The target was phosphonoacetate hydrolase.

Target sequence: MEDTLPPCPECAGEYTYEMGALMVCPSCAHEWAPTGSAGEDSGVVKLGVVKDAVGNILADGDTVTVVKTLKVKGSPTGIKSGTKVRNIRLVQGVGDHDIDCKVDGIGPMQLKSSVVKKV

Starting nanobody, numbered sequentially along the chain: QVQLVESGGGLVQAGGSLRLSCAASGSVSSIKLTGWYRQAPGKQRELVAVIYSGGNTDYADSVEGRSTISSDNAKNTVYLQLSSLKPEDTAVYYCNAALLVLVDYADEYDYWGQGTQVTVSS

Folding the sequences together gives this model.
Amino acid sequence: MEDTLPPCPECAGEYTYEMGALMVCPSCAHEWAPTGSAGEDSGVVKLGVVKDAVGNILADGDTVTVVKTLKVKGSPTGIKSGTKVRNIRLVQGVGDHDIDCKVDGIGPMQLKSSVVKKV
Amino acid sequence: QVQLVESGGGLVQAGGSLRLSCAASGSVSSIKLTGWYRQAPGKQRELVAVIYSGGNTDYADSVEGRSTISSDNAKNTVYLQLSSLKPEDTAVYYCNAALLVLVDYADEYDYWGQGTQVTVSS
Repeated sequence: MEDTLPPCPECAGEYTYEMGALMVCPSCAHEWAPTGSAGEDSGVVKLGVVKDAVGNILADGDTVTVVKTLKVKGSPTGIKSGTKVRNIRLVQGVGDHDIDCKVDGIGPMQLKSSVVKKV
Repeated sequence: QVQLVESGGGLVQAGGSLRLSCAASGSVSSIKLTGWYRQAPGKQRELVAVIYSGGNTDYADSVEGRSTISSDNAKNTVYLQLSSLKPEDTAVYYCNAALLVLVDYADEYDYWGQGTQVTVSS
């Protein structure tokens, strides 16, 4: 199964990623709604079911906690275990990142379902 | 597109201070992380400091206590204040901006400036 995201409609860049309800191109910083300009319905993960680190099914709007200290670019301390992250959105992000979220102090970022636990 | 322009480099005596500026233009609202890196001749580029759009900052051990990263969002500019400079701080300093913050990932989707030379004389 191919898991590639669509190329950027402005510059045809192939490294696009999801952020919130929008696609973003890192090459030109263009943002657009996937599959056109309609609707901001909850994201649909390509394979359907996304599970947290212990097997609970995740959904848009859930609150999760981080189950271990996570490395983040530029931060030797990372994100501490137990950090609560509210109102997640399931996305097909970069690599195995499948959660779009905001983390206090960092702002918008992507997480992995494998390292969070549903509250 | 995001463009980054560094300024504020130059020649300074050991013990001195400099403030580097990184002015961003283009799609600046998409920037989630701005950082300063440096590269001395014959060495690999290394992290100096970062500032996240959420406000947190972090520093490499080699400059902790001697540097402060800050932002002026009205001017789309990030500053690196360097103090107590040493000859070992001599390098080209590069501004970096990332549009995505990830866990456990080496970002290859960053924007870089052209660099500004800092030379610290003994």

Every structure and binding outcome here came from computation, and nothing was measured in the lab.

## Mutant 1: Y105M

The first replacement was Y105M in the binder's CDR3, where the tyrosine lay against target V94. Computed binding stayed about level, and the starting design was kept. The methionine still met V94 and also reached target H97. A flexible, nonpolar chain could apparently stand in for the ring.

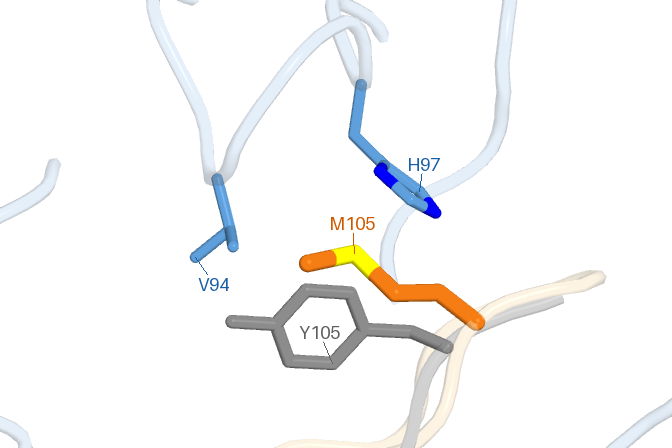
Y105M beside target V94 and H97, with the old side chain in gray, the new one in orange and target residues in blue. Each close-up shows one of several predicted models, with close polar atoms joined by dashes; the description keeps to bonds found in a majority of the models.

## Mutant 2: L100F

Binder L100, also in CDR3, touched target Y17, V94 and Q110 before the replacement L100F. The prediction showed no real change, so leucine stayed. Of those partners, the phenylalanine retained only V94, suggesting that its extra bulk found no additional surface to cover.

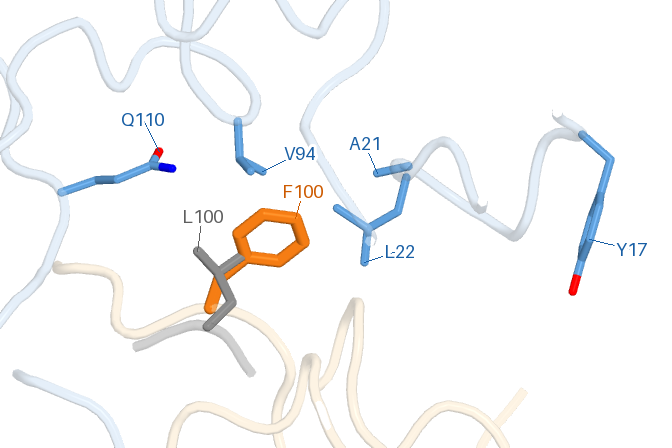
L100F with target Y17, V94 and Q110 among the surrounding residues.

## Mutant 3: V101I

V101I lengthened a CDR3 side chain that rested against target I106 and M109, while its backbone hydrogen bonded to that of target Q110. This mutant was predicted to bind more tightly and became the best design so far. Isoleucine preserved those contacts and extended to target V72. Its extra carbon probably filled the hydrophobic patch better, and, being beta-branched like valine, it suited pairing with a target strand.

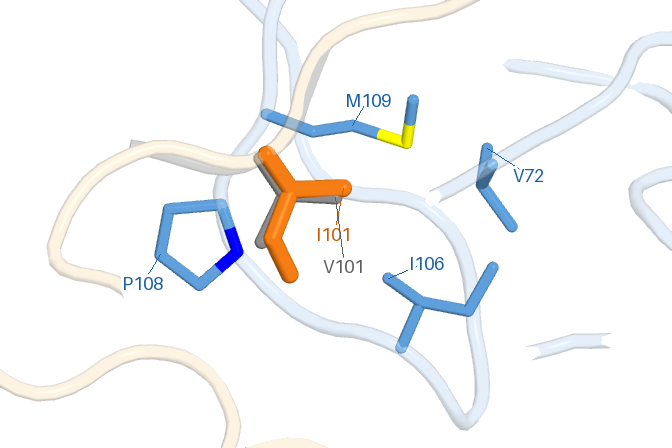
V101I among target V72, I106, P108 and M109.

## Mutant 4: N56Y

In CDR2, binder N56 sat against target G105, with a hydrogen bond between their backbones. With N56Y, the design came out about even in the prediction, and the replacement was not carried forward. Tyrosine made the same contacts. A backbone hydrogen bond can survive a change of side chain, which may explain the tolerance.

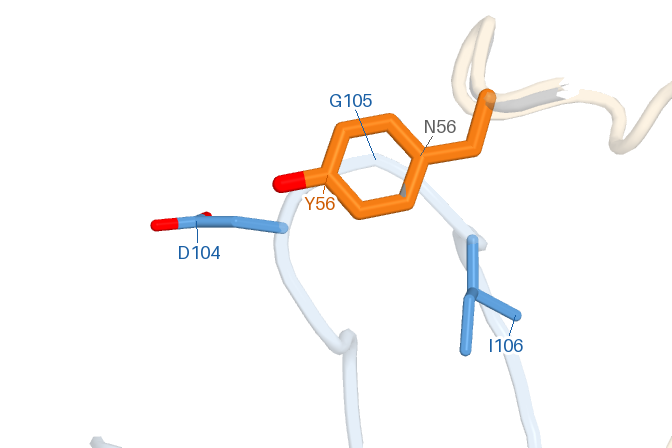
N56Y near target D104, G105 and I106, with the old binder overlaid on the new pose.

## Mutant 5: V103I

V103I enlarged a CDR3 valine that touched target L70, L111 and K112 and used its backbone to hydrogen bond with target H97. Computed binding hardly moved, so valine remained. Isoleucine had the same partners. Unlike at binder position 101, the added carbon reached nothing new, so valine was probably large enough already.

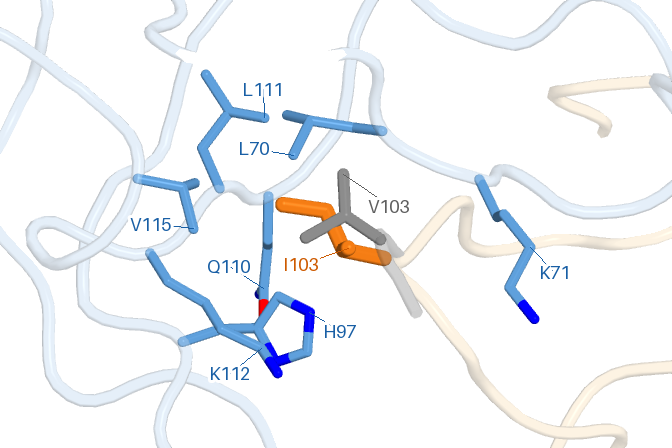
V103I with target neighbors including L70, H97, L111 and K112.

## Mutant 6: Y52L

Binder Y52 in CDR2 hydrogen bonded to the backbone of target K73 and S75 and leaned on target I106. The Y52L mutant was predicted to bind far more weakly and was dropped. The modelling could not place it reliably on the target, leaving no new contacts to interpret. Leucine lacks both the ring and the hydroxyl, so it likely could not hold the target loop as tyrosine had, though this mutant did not separate the two losses.

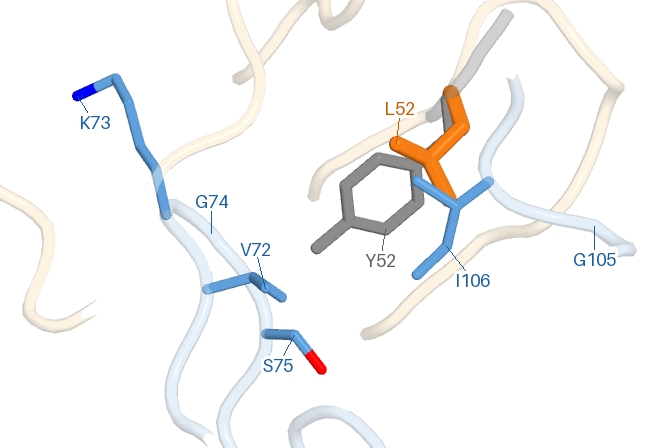
Y52L overlaid on the earlier design's pose, near target K73, G74, S75 and I106.

## Mutant 7: Y105D

Y105D put a short acidic side chain in place of the CDR3 tyrosine that touched target V94. Computed binding went down sharply, and tyrosine was retained. The aspartate hydrogen bonded to target H97 but lost V94. The pose also shifted, and binder G55 and N56 lost their backbone bonds to target G105. Since methionine had been tolerated, the position seemed to need some nonpolar bulk, which a small charged group could not supply.

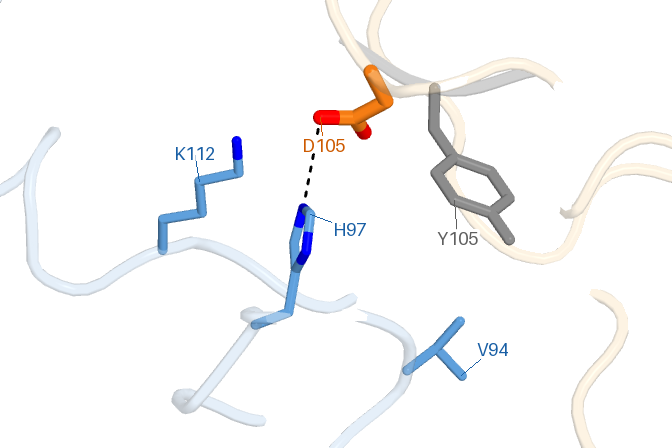
Y105D alongside target V94, H97 and K112.

## Mutant 8: L99F

In the best design so far, binder L99 of CDR3 had no consistent contact with the target. L99F came out ahead in the prediction and was carried forward with V101I. The phenylalanine lay against target Y15 and S27, so the larger ring plausibly reached a surface that leucine had left uncovered. Farther along CDR3, binder D104 gained a salt bridge to target K68 and a backbone hydrogen bond to target K112, which may also have contributed.

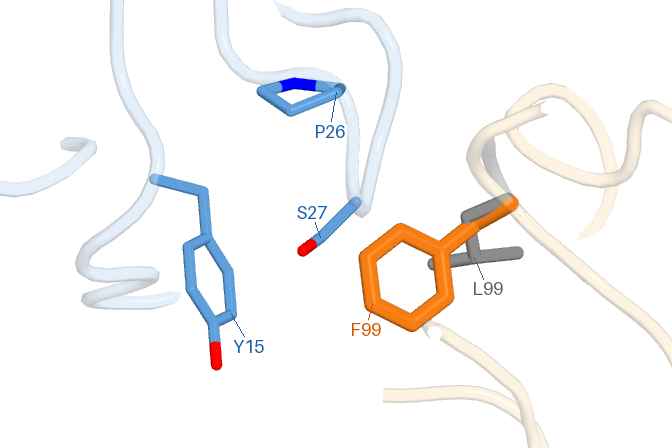
L99F next to target Y15, P26 and S27, with the old binder overlaid on the new pose.

## Mutant 9: D58N

D58N removed the charge from a CDR2 residue that, at this stage, touched only target P76. Computed binding went up, making the mutant with V101I, L99F and D58N the best design so far. The asparagine hydrogen bonded to the backbone of target G74. An amide can donate a hydrogen bond to a backbone carbonyl, which a charged aspartate cannot, and it costs less to shield from water. Either property could have helped.

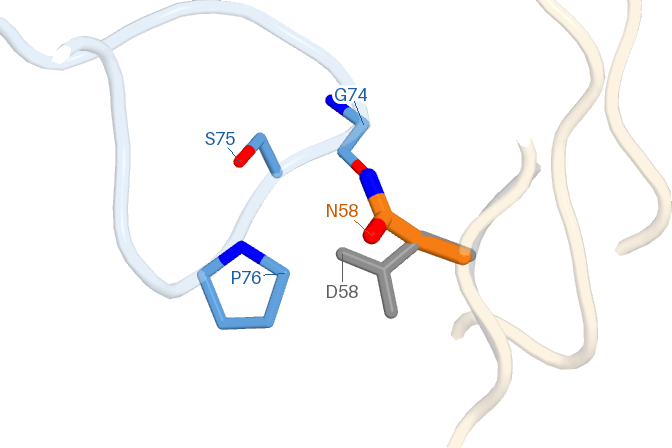
D58N beside target G74, S75 and P76.

## Mutant 10: S53L

Binder S53 in CDR2 only grazed target I106, G107 and P108. After S53L, predicted binding was essentially unchanged, and serine was kept. The leucine settled against P108, but that contact may have been too peripheral to matter.

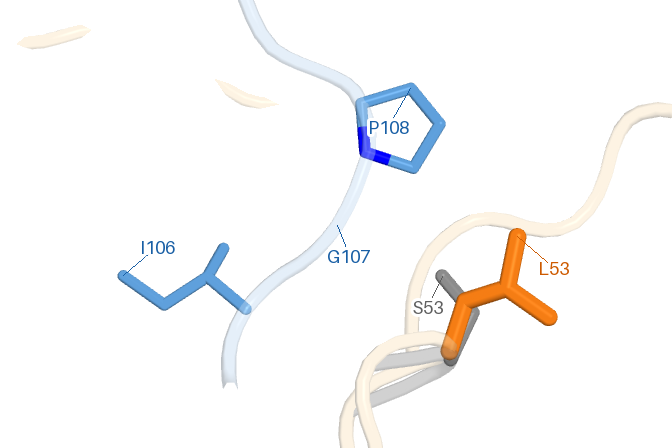
S53L with target I106, G107 and P108.

## Mutant 11: G54S

G54S added a small side chain to a CDR2 glycine whose backbone hydrogen bonded to that of target I106. The mutant fell behind in the prediction and was set aside. Serine merely brushed target G105, I106 and G107. The bond to I106 was gone, as was the one between binder G55 and target G105. Glycine probably allowed a backbone shape or a close approach that even serine disturbed.

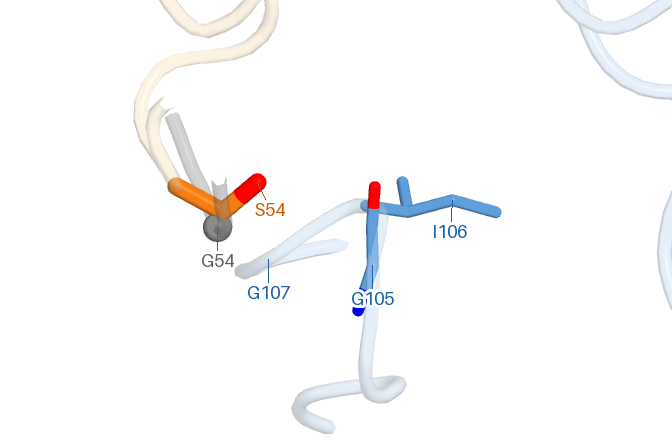
G54S near target G105, I106 and G107.

## Mutant 12: I101R

Binder I101 now lay against target M109 and still paired its backbone with target Q110. With I101R, computed binding dropped steeply, so isoleucine stayed. No dependable bound arrangement emerged. The likely problem was a long, charged side chain at a hydrophobic site that had accepted valine and favored isoleucine.

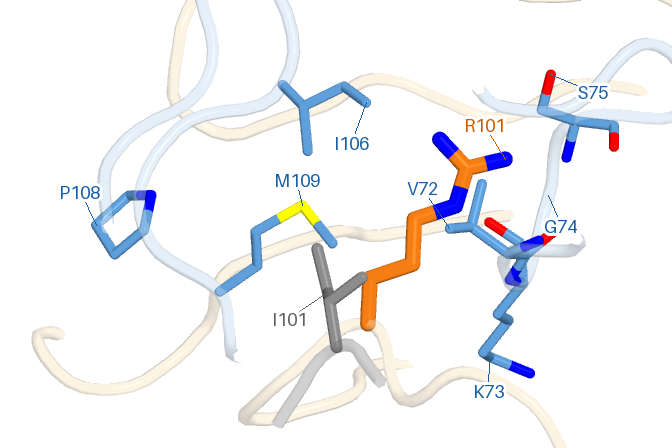
I101R overlaid on the earlier design's pose, with target residues including V72, I106 and M109.

## Mutant 13: S30L

In CDR1, binder S30 hydrogen bonded to the backbone of target S27 and touched both that residue and target C28. The S30L mutant was predicted to bind more weakly and was not kept. Leucine instead met target A29 and E31, while binder F99 lost contact with target S27. The new contacts apparently did not compensate for losing the serine's hydrogen bond and close fit.

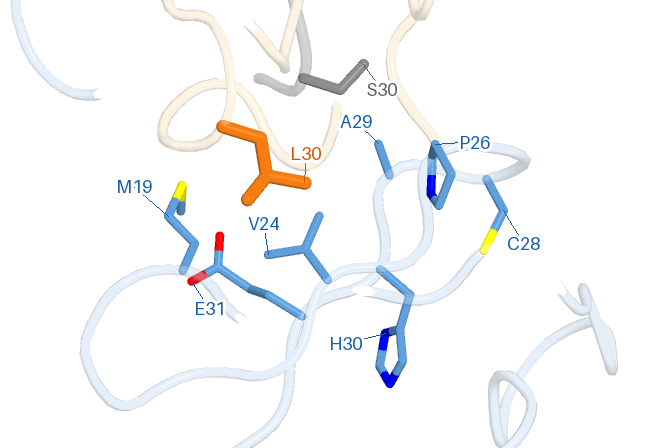
S30L with nearby target residues including C28, A29 and E31.

## Mutant 14: L102Y

L102Y introduced an aromatic ring where the CDR3 leucine nestled against target V94, H97 and Q110. It came out far behind in the prediction, and leucine was retained. Tyrosine touched the same residues, but the pose moved, breaking the contact of binder K32 with target P108 and the hydrogen bond from binder S30 to target S27. The local contacts alone did not explain the drop. Perhaps the ring could only be accommodated by displacing the binder.

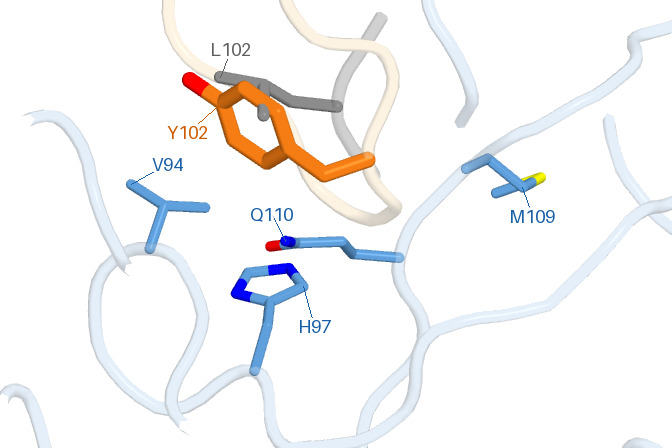
L102Y among target V94, H97, M109 and Q110.

## Mutant 15: G54Y

G54Y placed a large side chain on the CDR2 glycine that paired with the backbone of target I106. Computed binding went down by a wide margin, and glycine stayed. The tyrosine touched target P108, but the I106 hydrogen bond disappeared, the pose shifted and CDR1 lost contacts with target S27 and C28. Together with G54S, this suggested that the position tolerated side chains poorly, especially a bulky one.

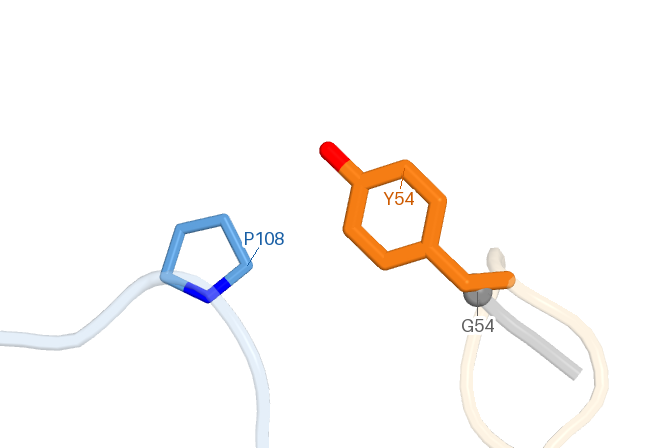
G54Y beside target P108, with the old binder overlaid on the new pose.

## The final design and what the target wants

The best design overall carried D58N, L99F and V101I. It was predicted to bind far more tightly than the starting nanobody, and its interface was modelled with confidence.

Final sequence: QVQLVESGGGLVQAGGSLRLSCAASGSVSSIKLTGWYRQAPGKQRELVAVIYSGGNTNYADSVEGRSTISSDNAKNTVYLQLSSLKPEDTAVYYCNAAFLILVDYADEYDYWGQGTQVTVSS

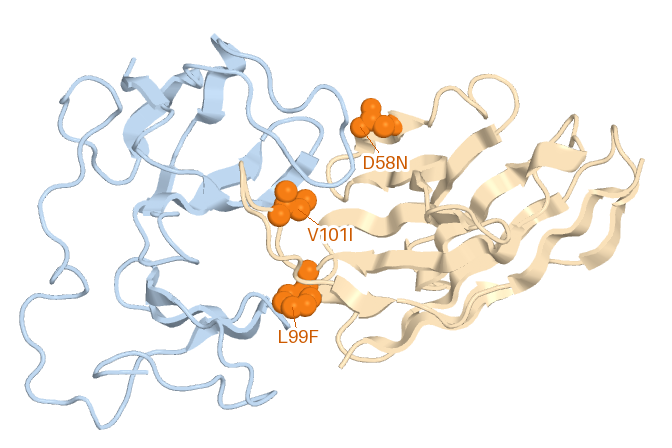
The whole final complex, with the target in pale blue, the binder in pale orange and the side chains that differ from the start as orange spheres.

The predictions favored a largely hydrophobic CDR3 with side chains sized to each site. Binder position 99 did better with phenylalanine against target Y15, P26 and S27, and position 101 with isoleucine beside target M109, its backbone paired with target Q110. Leucine suited binder position 102, while L100 and V103 gained nothing from the larger residues tried. Binder position 105 accepted tyrosine or methionine against target V94. Acidic residues had partners elsewhere, with binder D104 meeting target K68 and binder E108 and D110 meeting target K73, though no mutant tested them.

In CDR2 and CDR1, the predictions favored residues that could hydrogen bond to the target's backbone. These were binder Y52 and N58 at the target loop from K73 to S75, binder G54 at target I106, and binder S30 at target S27. Binder positions 53 and 56 tolerated larger side chains without benefit.

The replacements to avoid, by these predictions, were a charged residue at binder position 101 or 105, a bulky ring at 102, a side chain at 54, and leucine in place of the hydrogen-bonding Y52 or S30.